The binder covered a surface of bacterial S-methyl-5'-thioinosine phosphorylase made up mainly of a helix near the enzyme's C terminus and a group of neighbouring loops, several of them containing proline. The binder was a helical miniprotein of 79 residues that met this surface mostly with its third and fourth helices.

Target sequence: MKVAFISGTSIVNSDLFASWERSSVDTAYGRVDYRRSGDFVLVNRHGPGVPRPPHSINHRANVRALHDLGFAQVVSLNSVGSLKPELPPGTFVSCSDYVCLQQGPATYFDDELKGGAPGIANTLIPLLVEKLAPEFEIRTGKTYVQMRGPRFETKAEIRVVRDWGDVIGMTAAHEADLCTELGLSYNSLALVDNYANGLCDTEIDFAKFRDLVRANQRRVNRLFERMLEILG

Starting binder sequence: SSYMEILIENVEKLKEKFKDDPKAMEILSQLRRDIENIDFVDAIDKLDRIYERAKARGDEEAYQILVQNLYIITILMLY

Folding the sequences together gives this model.
């Protein structure tokens, strides 16, 4: 099955993908670098080159490249903050809906209404949830609240949005919108990295944050290994 | 300035603060290379090791520089 993956810098640079072929493609919206192994491709959303911050990600180039390469299934792994105490750091979620109130060029079609139902298709998620269990529990049916970034949300912003959804992030809504416009199925996976406004007004604990980042790196690498096996 | 330039400038500020500590200088040189190579997981490890030295000195300015670099790396790595 041809499946394209979109993830962040730390995942693309992991040893799991070291043997994957490096390639690039030009689109009308920019160049996209990708890694390839058989029917799978992997794009660093922050590329090409020096990582772009979330508000400068070239989503139009990223999604257009996957369309032009002939992919119809996109699996995204996004980092999120949790708006809910029952979704602690280290939890994997799948979002089925989103709130995106920011304005921006998250469309290919400035002068026409492109067809397709708004939302997140998640066509591969039922299979992944079934086959990843019990090693990975994926909490499904979550609502993603999109923020612009690049800074983290203020306490007041979190108070406003905590009733709007379950998790908060800076990337997935644009990927979902653009996939819908090009007829690609967007499959949402997210890793909770922190609680939103995340550290509960406590001083930053560098050692705790480092340990969480390392543990999440290992778990995400294992998740990808399992997904490649399931979808291969 | 790009976020990568800010990260590097902050490492150089930390080098000036720790110029009398050869072990800290070695860690900071490694931190700069980690950032340049986009090895952000390893960079966070070096940030923690310099934080322990800044804490031992009571250097609040160094702490704020370390926090700023942690936030920027988190933004570039995770989001």
């Amino acid at each position: 099955m041809k499946v394209a993956f979109i993830s962040g810098t730390s995942i693309v640079n992991s040893d799991l993908f070291a043997s994957w072929e490096r390639s690039s493609v030009d689109t009308a919206y920019g160049r996209v670098d990708y890694r390839r192994s058989g029917d799978f491709v992997l794009v660093n959303r922050h590329g090409p080159g020096v990582p772009r911050p979330p508000h400068s990600i070239n989503h139009r180039a990223n999604v257009r490249a996957l369309h032009d390469l002939g992919f119809a299934q996109v699996v995204s792994l996004n980092s999120v903050g949790s708006l809910k105490p029952e979704l602690p750091p280290g939890t994997f979620v799948s979002c089925s809906d989103y709130v995106c109130l920011q304005q921006g060029p998250a469309t290919y079609f400035d002068d026409e209404l492109k067809g397709g139902a708004p939302g997140i298709a998640n066509t591969l998620i039922p299979l992944l949830v079934e086959k990843l269990a019990p090693e990975f529990e994926i909490r499904t049916g979550k609502t993603y609240v999109q923020m612009r970034g690049p800074r983290f949300e203020t306490k007041a912003e979190i108070r406003v949005v905590r009733d709007w959804g379950d998790v908060i992030g800076m990337t997935a809504a644009h990927e979902a919108d653009l996939c819908t416009e090009l007829g690609l199925s967007y499959n949402s996976l997210a890793l909770v990295d922190n609680y939103a406004n995340g550290l509960c007004d406590t001083e930053i604990d560098f050692a705790k944050f480092r340990d969480l980042v390392r543990a999440n790196q290992r778990r995400v690498n294992r998740l990808f290994e399992r997904m490649l096996e399931i979808l291969g | 300035s790009s976020y990568m330039e800010i990260l590097i400038e902050n490492v150089e500020k930390l080098k000036e603060k720790f110029k009398d500590d050869p072990k800290a200088m070695e860690i900071l040189s490694q931190l700069r290379r980690d950032i340049e190579n986009i090895d952000f997981v390893d960079a966070i490890d070096k940030l923690d090791r310099i934080y322990e030295r800044a804490k031992a000195r009571g250097d609040e300015e160094a702490y704020q520089i370390l926090v700023q670099n942690l936030y920027i790396i988190t933004i570039l790595m995770l989001y």

All structures, and all judgements of how an edit affected binding, came from computation rather than measurement. Each trial made one edit to the binder and was compared with the template, meaning the best design up to that point, which was initially the starting sequence.

In the first trial, changing leucine 47 to phenylalanine weakened the modelled interaction. Leu47, on the binder's third helix, rested against target Phe206, and the phenylalanine met the same residue. The aromatic ring thus found no additional partner, and its bulk may have fitted less comfortably beside Phe206 than the aliphatic leucine did.

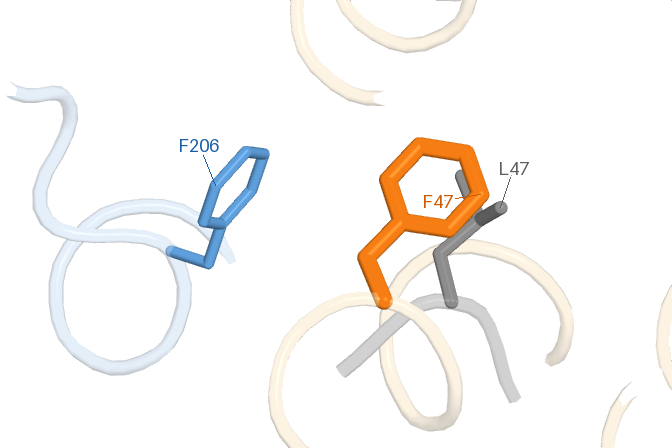
Leucine 47 to phenylalanine beside target Phe206, with the old side chain in gray, the new one in orange and the target in blue. Throughout, dashed lines are the polar contacts of just the one model drawn; the text counts only contacts that most of the models share.

Changing leucine 78 to phenylalanine, at the end of the fourth helix, left the modelled interaction about the same. Leucine touched target Asp193, whereas phenylalanine also reached Ser79, Phe209 and Val213. Binder Met77 lost its contact with Val213, however, so the ring may partly have taken over from its neighbour. The template kept leucine.

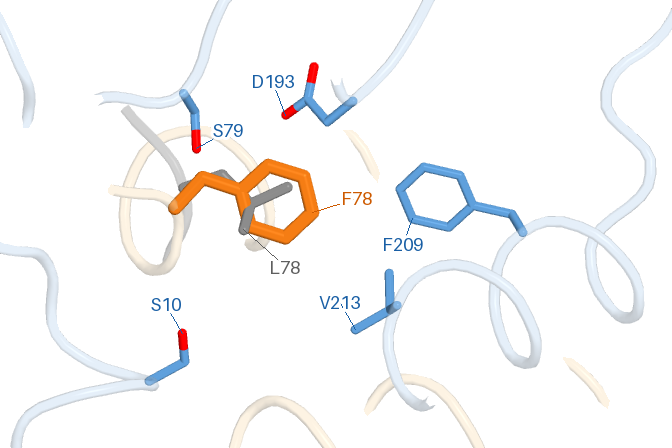
Leucine 78 to phenylalanine, with target Ser10, Ser79, Asp193, Phe209 and Val213.

The edit of tyrosine 3 to arginine, on the first helix, gave a weaker modelled interaction. Tyr3 lay against target Pro53 and Pro150, while arginine only grazed Pro53. Binder Asp45, Tyr63 and Leu76 also lost their packing against target Arg210, Glu203 and Pro53, respectively. Aromatic rings stack well on proline, and a flexible, charged chain was probably a poor substitute.

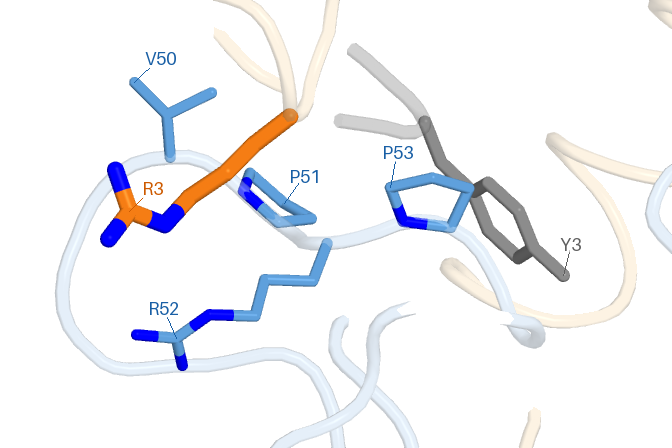
Tyrosine 3 to arginine, with the old binder laid onto the new pose near target Val50, Pro51, Arg52 and Pro53.

With isoleucine 75 changed to leucine, the modelled interaction became stronger. From the fourth helix, isoleucine had touched only target Pro54, and leucine extended to Pro150 and Met170 as well. Binder Tyr71 gained a hydrogen bond to the Pro150 backbone and binder Leu76 met target Arg52, although binder Tyr3 and Thr74 parted from target Pro150 and Phe152, respectively. Moving the branch one carbon away from the backbone probably suited both this nonpolar recess and the helix. The Leu75 design became the template.

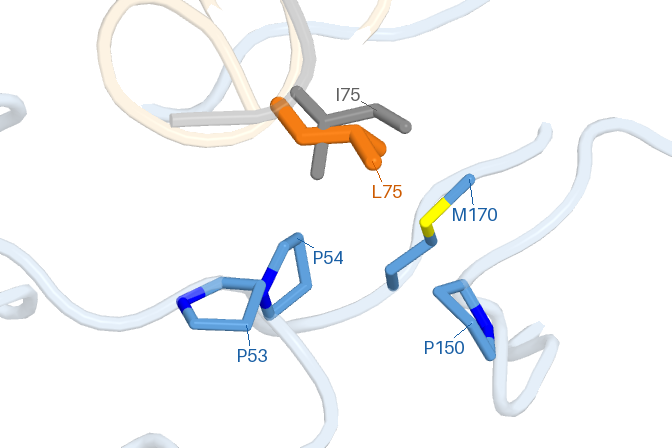
Isoleucine 75 to leucine, with target Pro53, Pro54, Pro150 and Met170.

At the same position, changing leucine 75 to arginine made the modelled interaction weaker. Arginine still touched target Pro54, Pro150 and Met170 and added Phe152, but elsewhere the losses included a hydrogen bond from binder Tyr51 to target Glu203. Placing a charge among nonpolar side chains probably cost more than the longer reach returned.

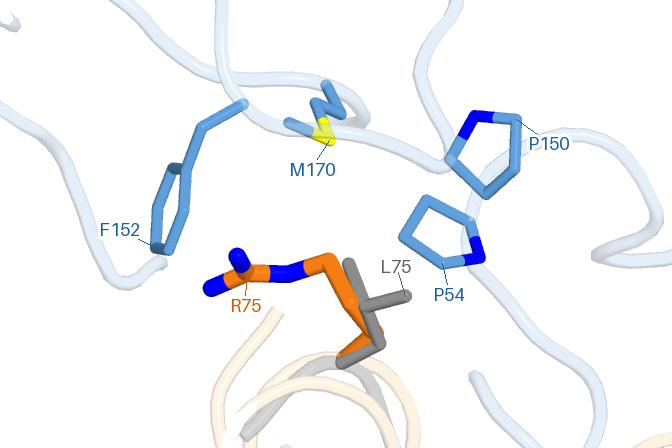
Leucine 75 to arginine, with target Pro54, Pro150, Phe152 and Met170.

Changing leucine 47 to tryptophan weakened the modelled interaction. Despite its size, tryptophan made only glancing contact with target Phe206, against which leucine had sat, and binder Val67 lost that partner too. The salt bridge from binder Asp45 to target Arg210 disappeared, while the backbone of binder Ile38 gained a hydrogen bond to target Asn13. Together with the phenylalanine result, this suggested that position 47 had little room for a ring.

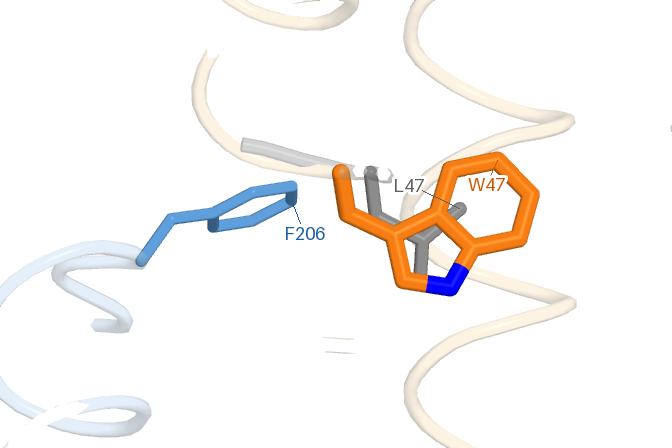
Leucine 47 to tryptophan beside target Phe206.

When tyrosine 3 was changed to threonine, the modelled interaction grew weaker. In this template tyrosine contacted target Pro53 and His55, but the short threonine scarcely reached Pro53. Binder Tyr71 also lost its hydrogen bond to the target's Pro150 backbone and its contact with Arg151, although binder Leu75 picked up target Phe152. Neither replacement for Tyr3 had reproduced its fit on Pro53, which pointed to a role for the flat ring.

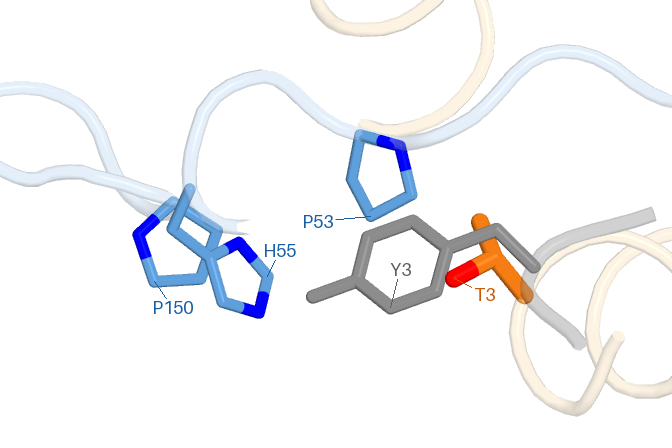
Tyrosine 3 to threonine, with target Pro53, His55 and Pro150.

Shortening leucine 75 to alanine produced a weaker modelled interaction. Alanine retained target Pro54 but fell short of Pro150 and Met170. Binder Tyr51, Tyr63 and Tyr71 each lost a hydrogen bond to the target, though Tyr71 gained contact with target Ile204. A methyl group was apparently too small for the space that leucine had filled.

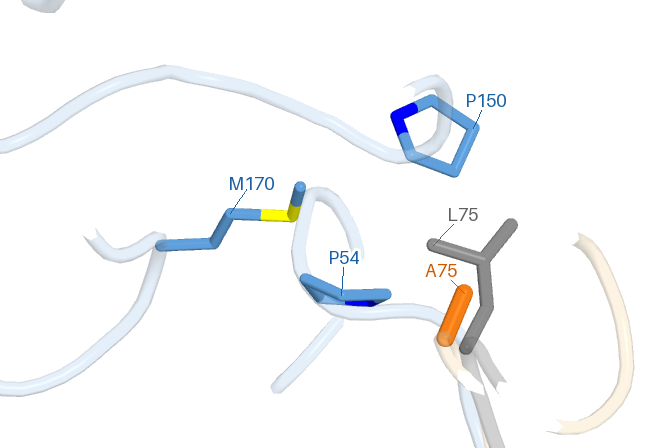
Leucine 75 to alanine, with target Pro54, Pro150 and Met170.

The edit of tyrosine 51 to tryptophan, on the third helix, made little difference to the modelled interaction. Both rings leaned on target Phe206, but tryptophan lacked the hydrogen bond to Glu203. Binder Tyr71 meanwhile exchanged contacts with target Pro150, Arg151 and Phe152 for packing and a backbone hydrogen bond at Leu199. These shifts may have roughly balanced, and the edit was not kept.

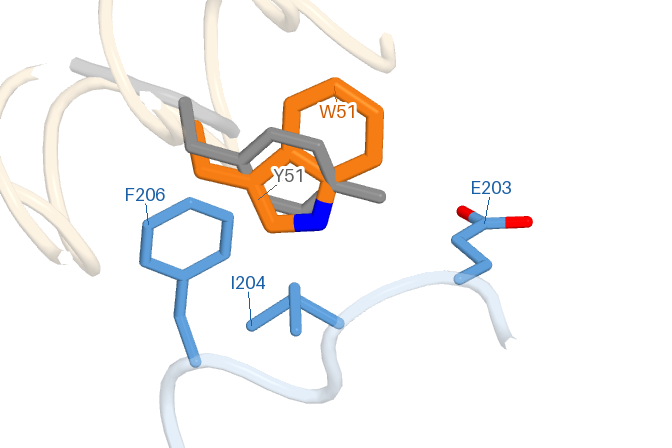
Tyrosine 51 to tryptophan, with target Glu203, Ile204 and Phe206.

After aspartate 42 was changed to serine, the modelled interaction held steady. Neither side chain made lasting contact with the target from this position on the third helix, which probably explained why removing the charge mattered little. Binder Tyr79 gained a contact with target Asn78 without evident benefit, and the template stayed as it was.

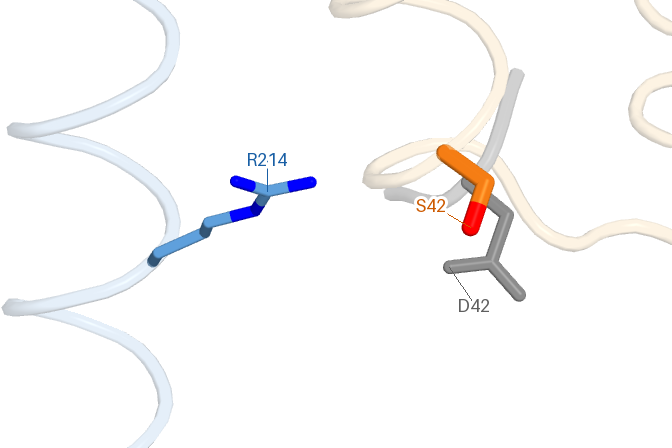
Aspartate 42 to serine near target Arg214.

Changing tyrosine 51 to aspartate strengthened the modelled interaction. Aspartate remained against target Phe206 but gave up the hydrogen bond to Glu203, and binder Tyr71 lost its packing against target Arg151. These contacts did not explain the gain. One possibility was that a small, charged residue suited this part of the interface better than either large aromatic one. Asp51 joined Leu75 in the template.

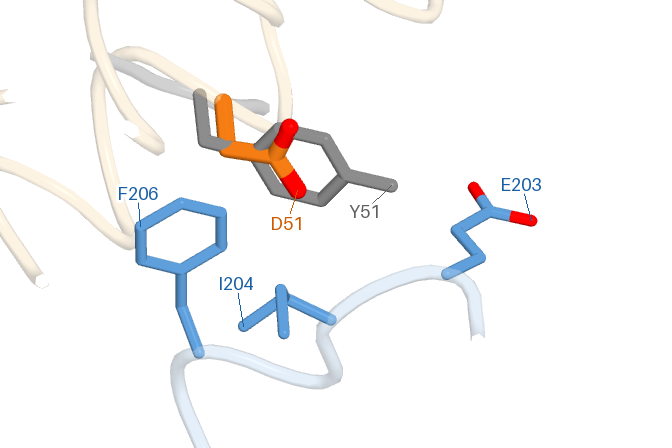
Tyrosine 51 to aspartate, with target Glu203, Ile204 and Phe206.

A turn away on the third helix, changing aspartate 48 to isoleucine weakened the modelled interaction. Asp48 had touched target Phe206 and Ala207, accepted a hydrogen bond from the Ala207 backbone and formed a salt bridge with Arg210. Isoleucine lay against the same residues without the polar bonds, and binder Asp45 lost its packing against Arg210. A bulky side chain branched close to the backbone may have been awkward here.

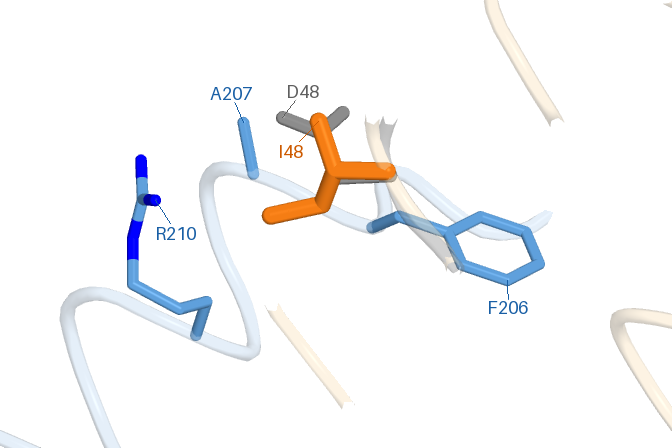
Aspartate 48 to isoleucine, with target Phe206, Ala207 and Arg210.

Changing aspartate 48 to methionine left the modelled interaction essentially unchanged. Like isoleucine, methionine touched target Phe206, Ala207 and Arg210 without the polar bonds. The backbone of binder Ile38 gained a hydrogen bond to target Asn13 and binder Phe40 met target Thr9, while binder Val41 left target Arg214. The salt bridge therefore seemed dispensable, and the flexible chain perhaps settled more easily than isoleucine. The edit was not carried forward.

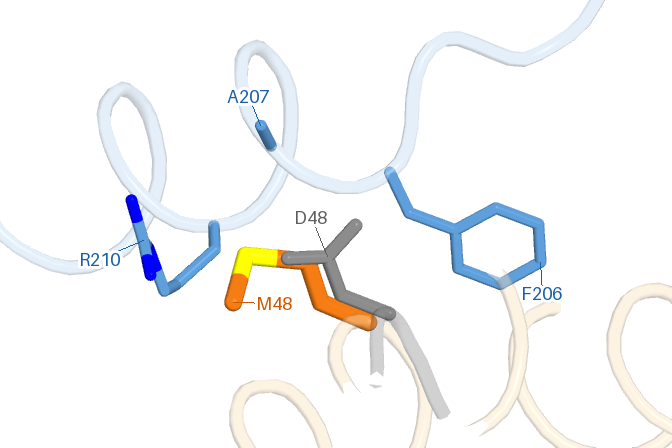
Aspartate 48 to methionine, with target Phe206, Ala207 and Arg210.

The edit of aspartate 48 to alanine gave a stronger modelled interaction. Alanine touched only target Phe206, giving up the links to Ala207 and Arg210. The changes at binder Ile38, Phe40 and Val41 matched those seen with methionine, so they could not alone account for the gain. Alanine favors helices and may have let Phe206 sit close without crowding or a partly buried charge. Ala48 was added to the template.

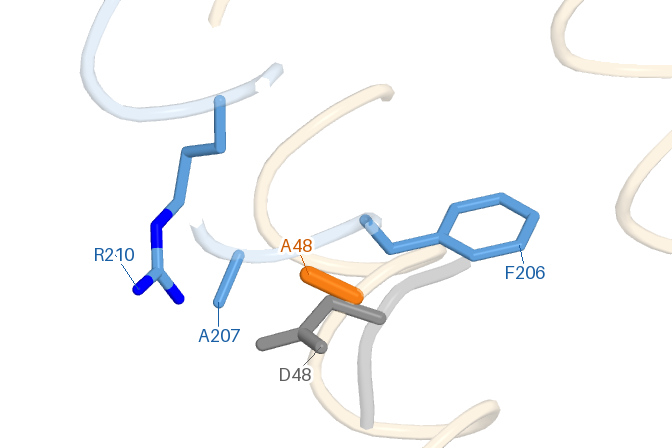
Aspartate 48 to alanine, with target Phe206, Ala207 and Arg210.

Lengthening aspartate 42 to glutamate had no clear effect on the modelled interaction. Where aspartate had no stable partner, glutamate reached target Arg214 and formed a salt bridge, while the hydrogen bond from the binder's Ile38 backbone to target Asn13 was lost. Salt bridges exposed to water often contribute little, as may have happened here. The template retained Asp42.

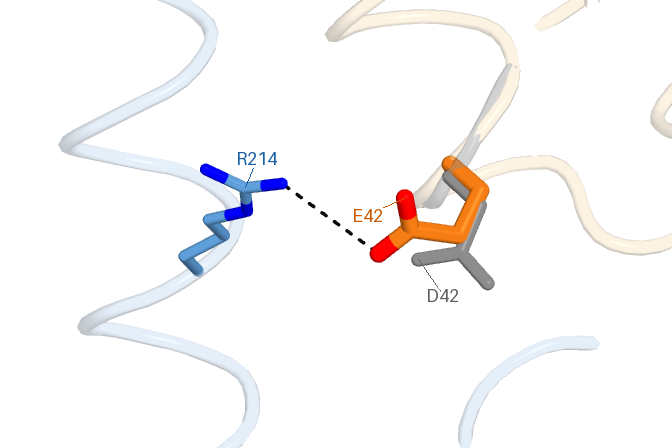
Aspartate 42 to glutamate near target Arg214.

With aspartate 51 changed to leucine, the modelled interaction became far weaker. Leucine touched target Phe206 as aspartate had, but binder Tyr63 lost its packing against target Glu203 and Phe206 and its hydrogen bond to the Ile204 backbone. The damage therefore seemed indirect, arising from disturbance of Tyr63 on the adjacent helix. Size alone was an unlikely cause, since the larger tyrosine had been compatible with that hydrogen bond.

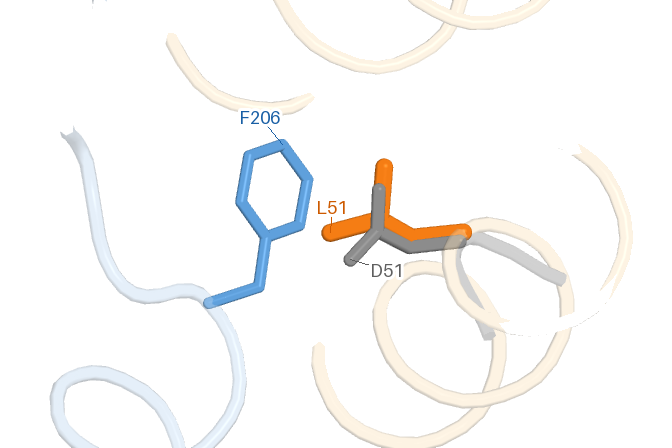
Aspartate 51 to leucine beside target Phe206.

Changing isoleucine 8 to leucine, on the first helix, left the modelled interaction much as it was. Neither residue consistently touched the target, and no contacts shifted elsewhere. This conservative exchange appeared to be tolerated, but it was not adopted.

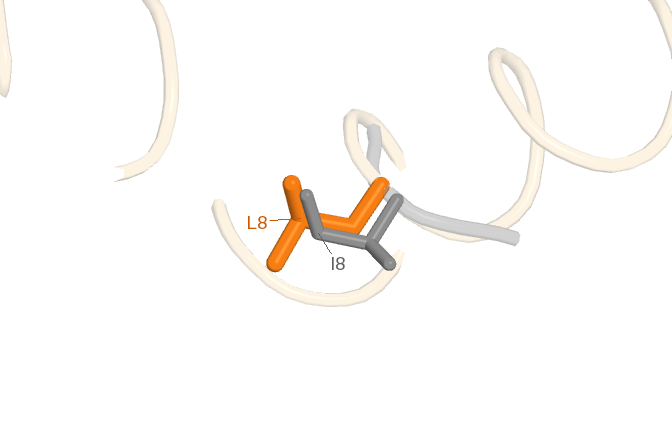
Isoleucine 8 to leucine, with no target residue near enough to be drawn.

The edit of leucine 76 to isoleucine, on the fourth helix, gave a modelled interaction of similar strength. Both residues lay along target Pro51, Arg52 and Pro53 and formed a hydrogen bond to Thr9 through their own backbone. Binder Leu78 and Tyr79 gained hydrogen bonds to target Ser10 and Gln217, respectively, while binder Tyr63 lost contact with target Glu203, as did binder Met77 with Ser10. Either isomer seemed able to cover this loop, and Leu76 remained.

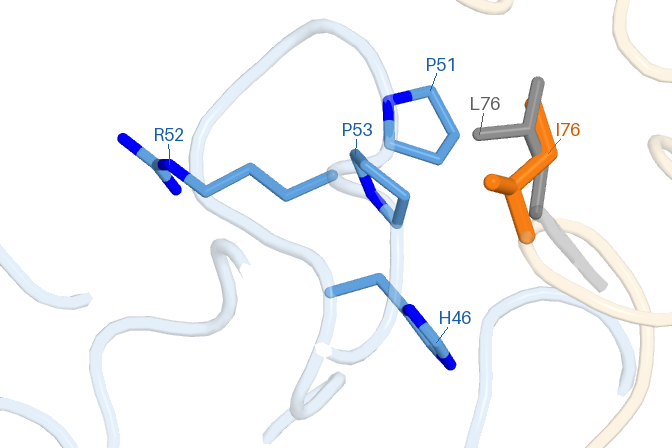
Leucine 76 to isoleucine, with target His46, Pro51, Arg52 and Pro53.

The best design overall combined isoleucine 75 to leucine, tyrosine 51 to aspartate and aspartate 48 to alanine. Its modelled interaction was far stronger than that of the starting design, and its interface was predicted with confidence.

Final binder sequence: SSYMEILIENVEKLKEKFKDDPKAMEILSQLRRDIENIDFVDAIDKLARIDERAKARGDEEAYQILVQNLYIITLLMLY

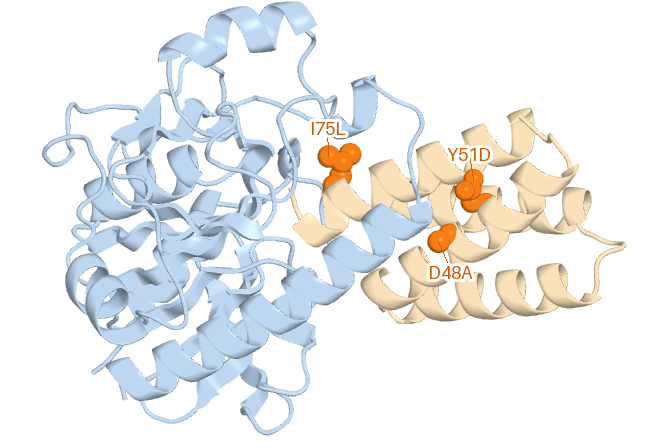
The whole final complex, with the target in pale blue, the binder in pale orange and the side chains that differ from the start as orange spheres.

Taken together, the predictions favored a binder that enclosed target Phe206 without crowding it. Binder Leu47, Ala48, Asp51, Tyr63, Leu66, Val67 and Leu70 surrounded that ring, while Val41, Ile44 and Thr74 covered Phe209 and Val213 farther along the target helix. Position 47 did better with leucine than with aromatic residues, and position 48 did best with alanine and worst with isoleucine. Position 51 favored aspartate, and leucine there carried a large predicted penalty. Binder Asp45 paired with target Arg210 and Arg214 but was never edited. Elsewhere, salt bridges were a poor guide, since adding one at position 42 brought no predicted gain and the best residue at position 48 made none.

On the target's loops, the predictions favored tyrosine at binder position 3 against Pro53, over arginine or threonine, and accepted leucine or isoleucine at position 76. Binder Tyr71 supplied hydrogen bonds to the target backbone from Pro150 to Phe152. Position 75 called for a medium-sized nonpolar side chain beside target Pro54, with leucine preferred to isoleucine, although its contacts with Pro150 and Met170 did not persist in the final model. At that position, the predictions argued against both the small alanine and the long, charged arginine.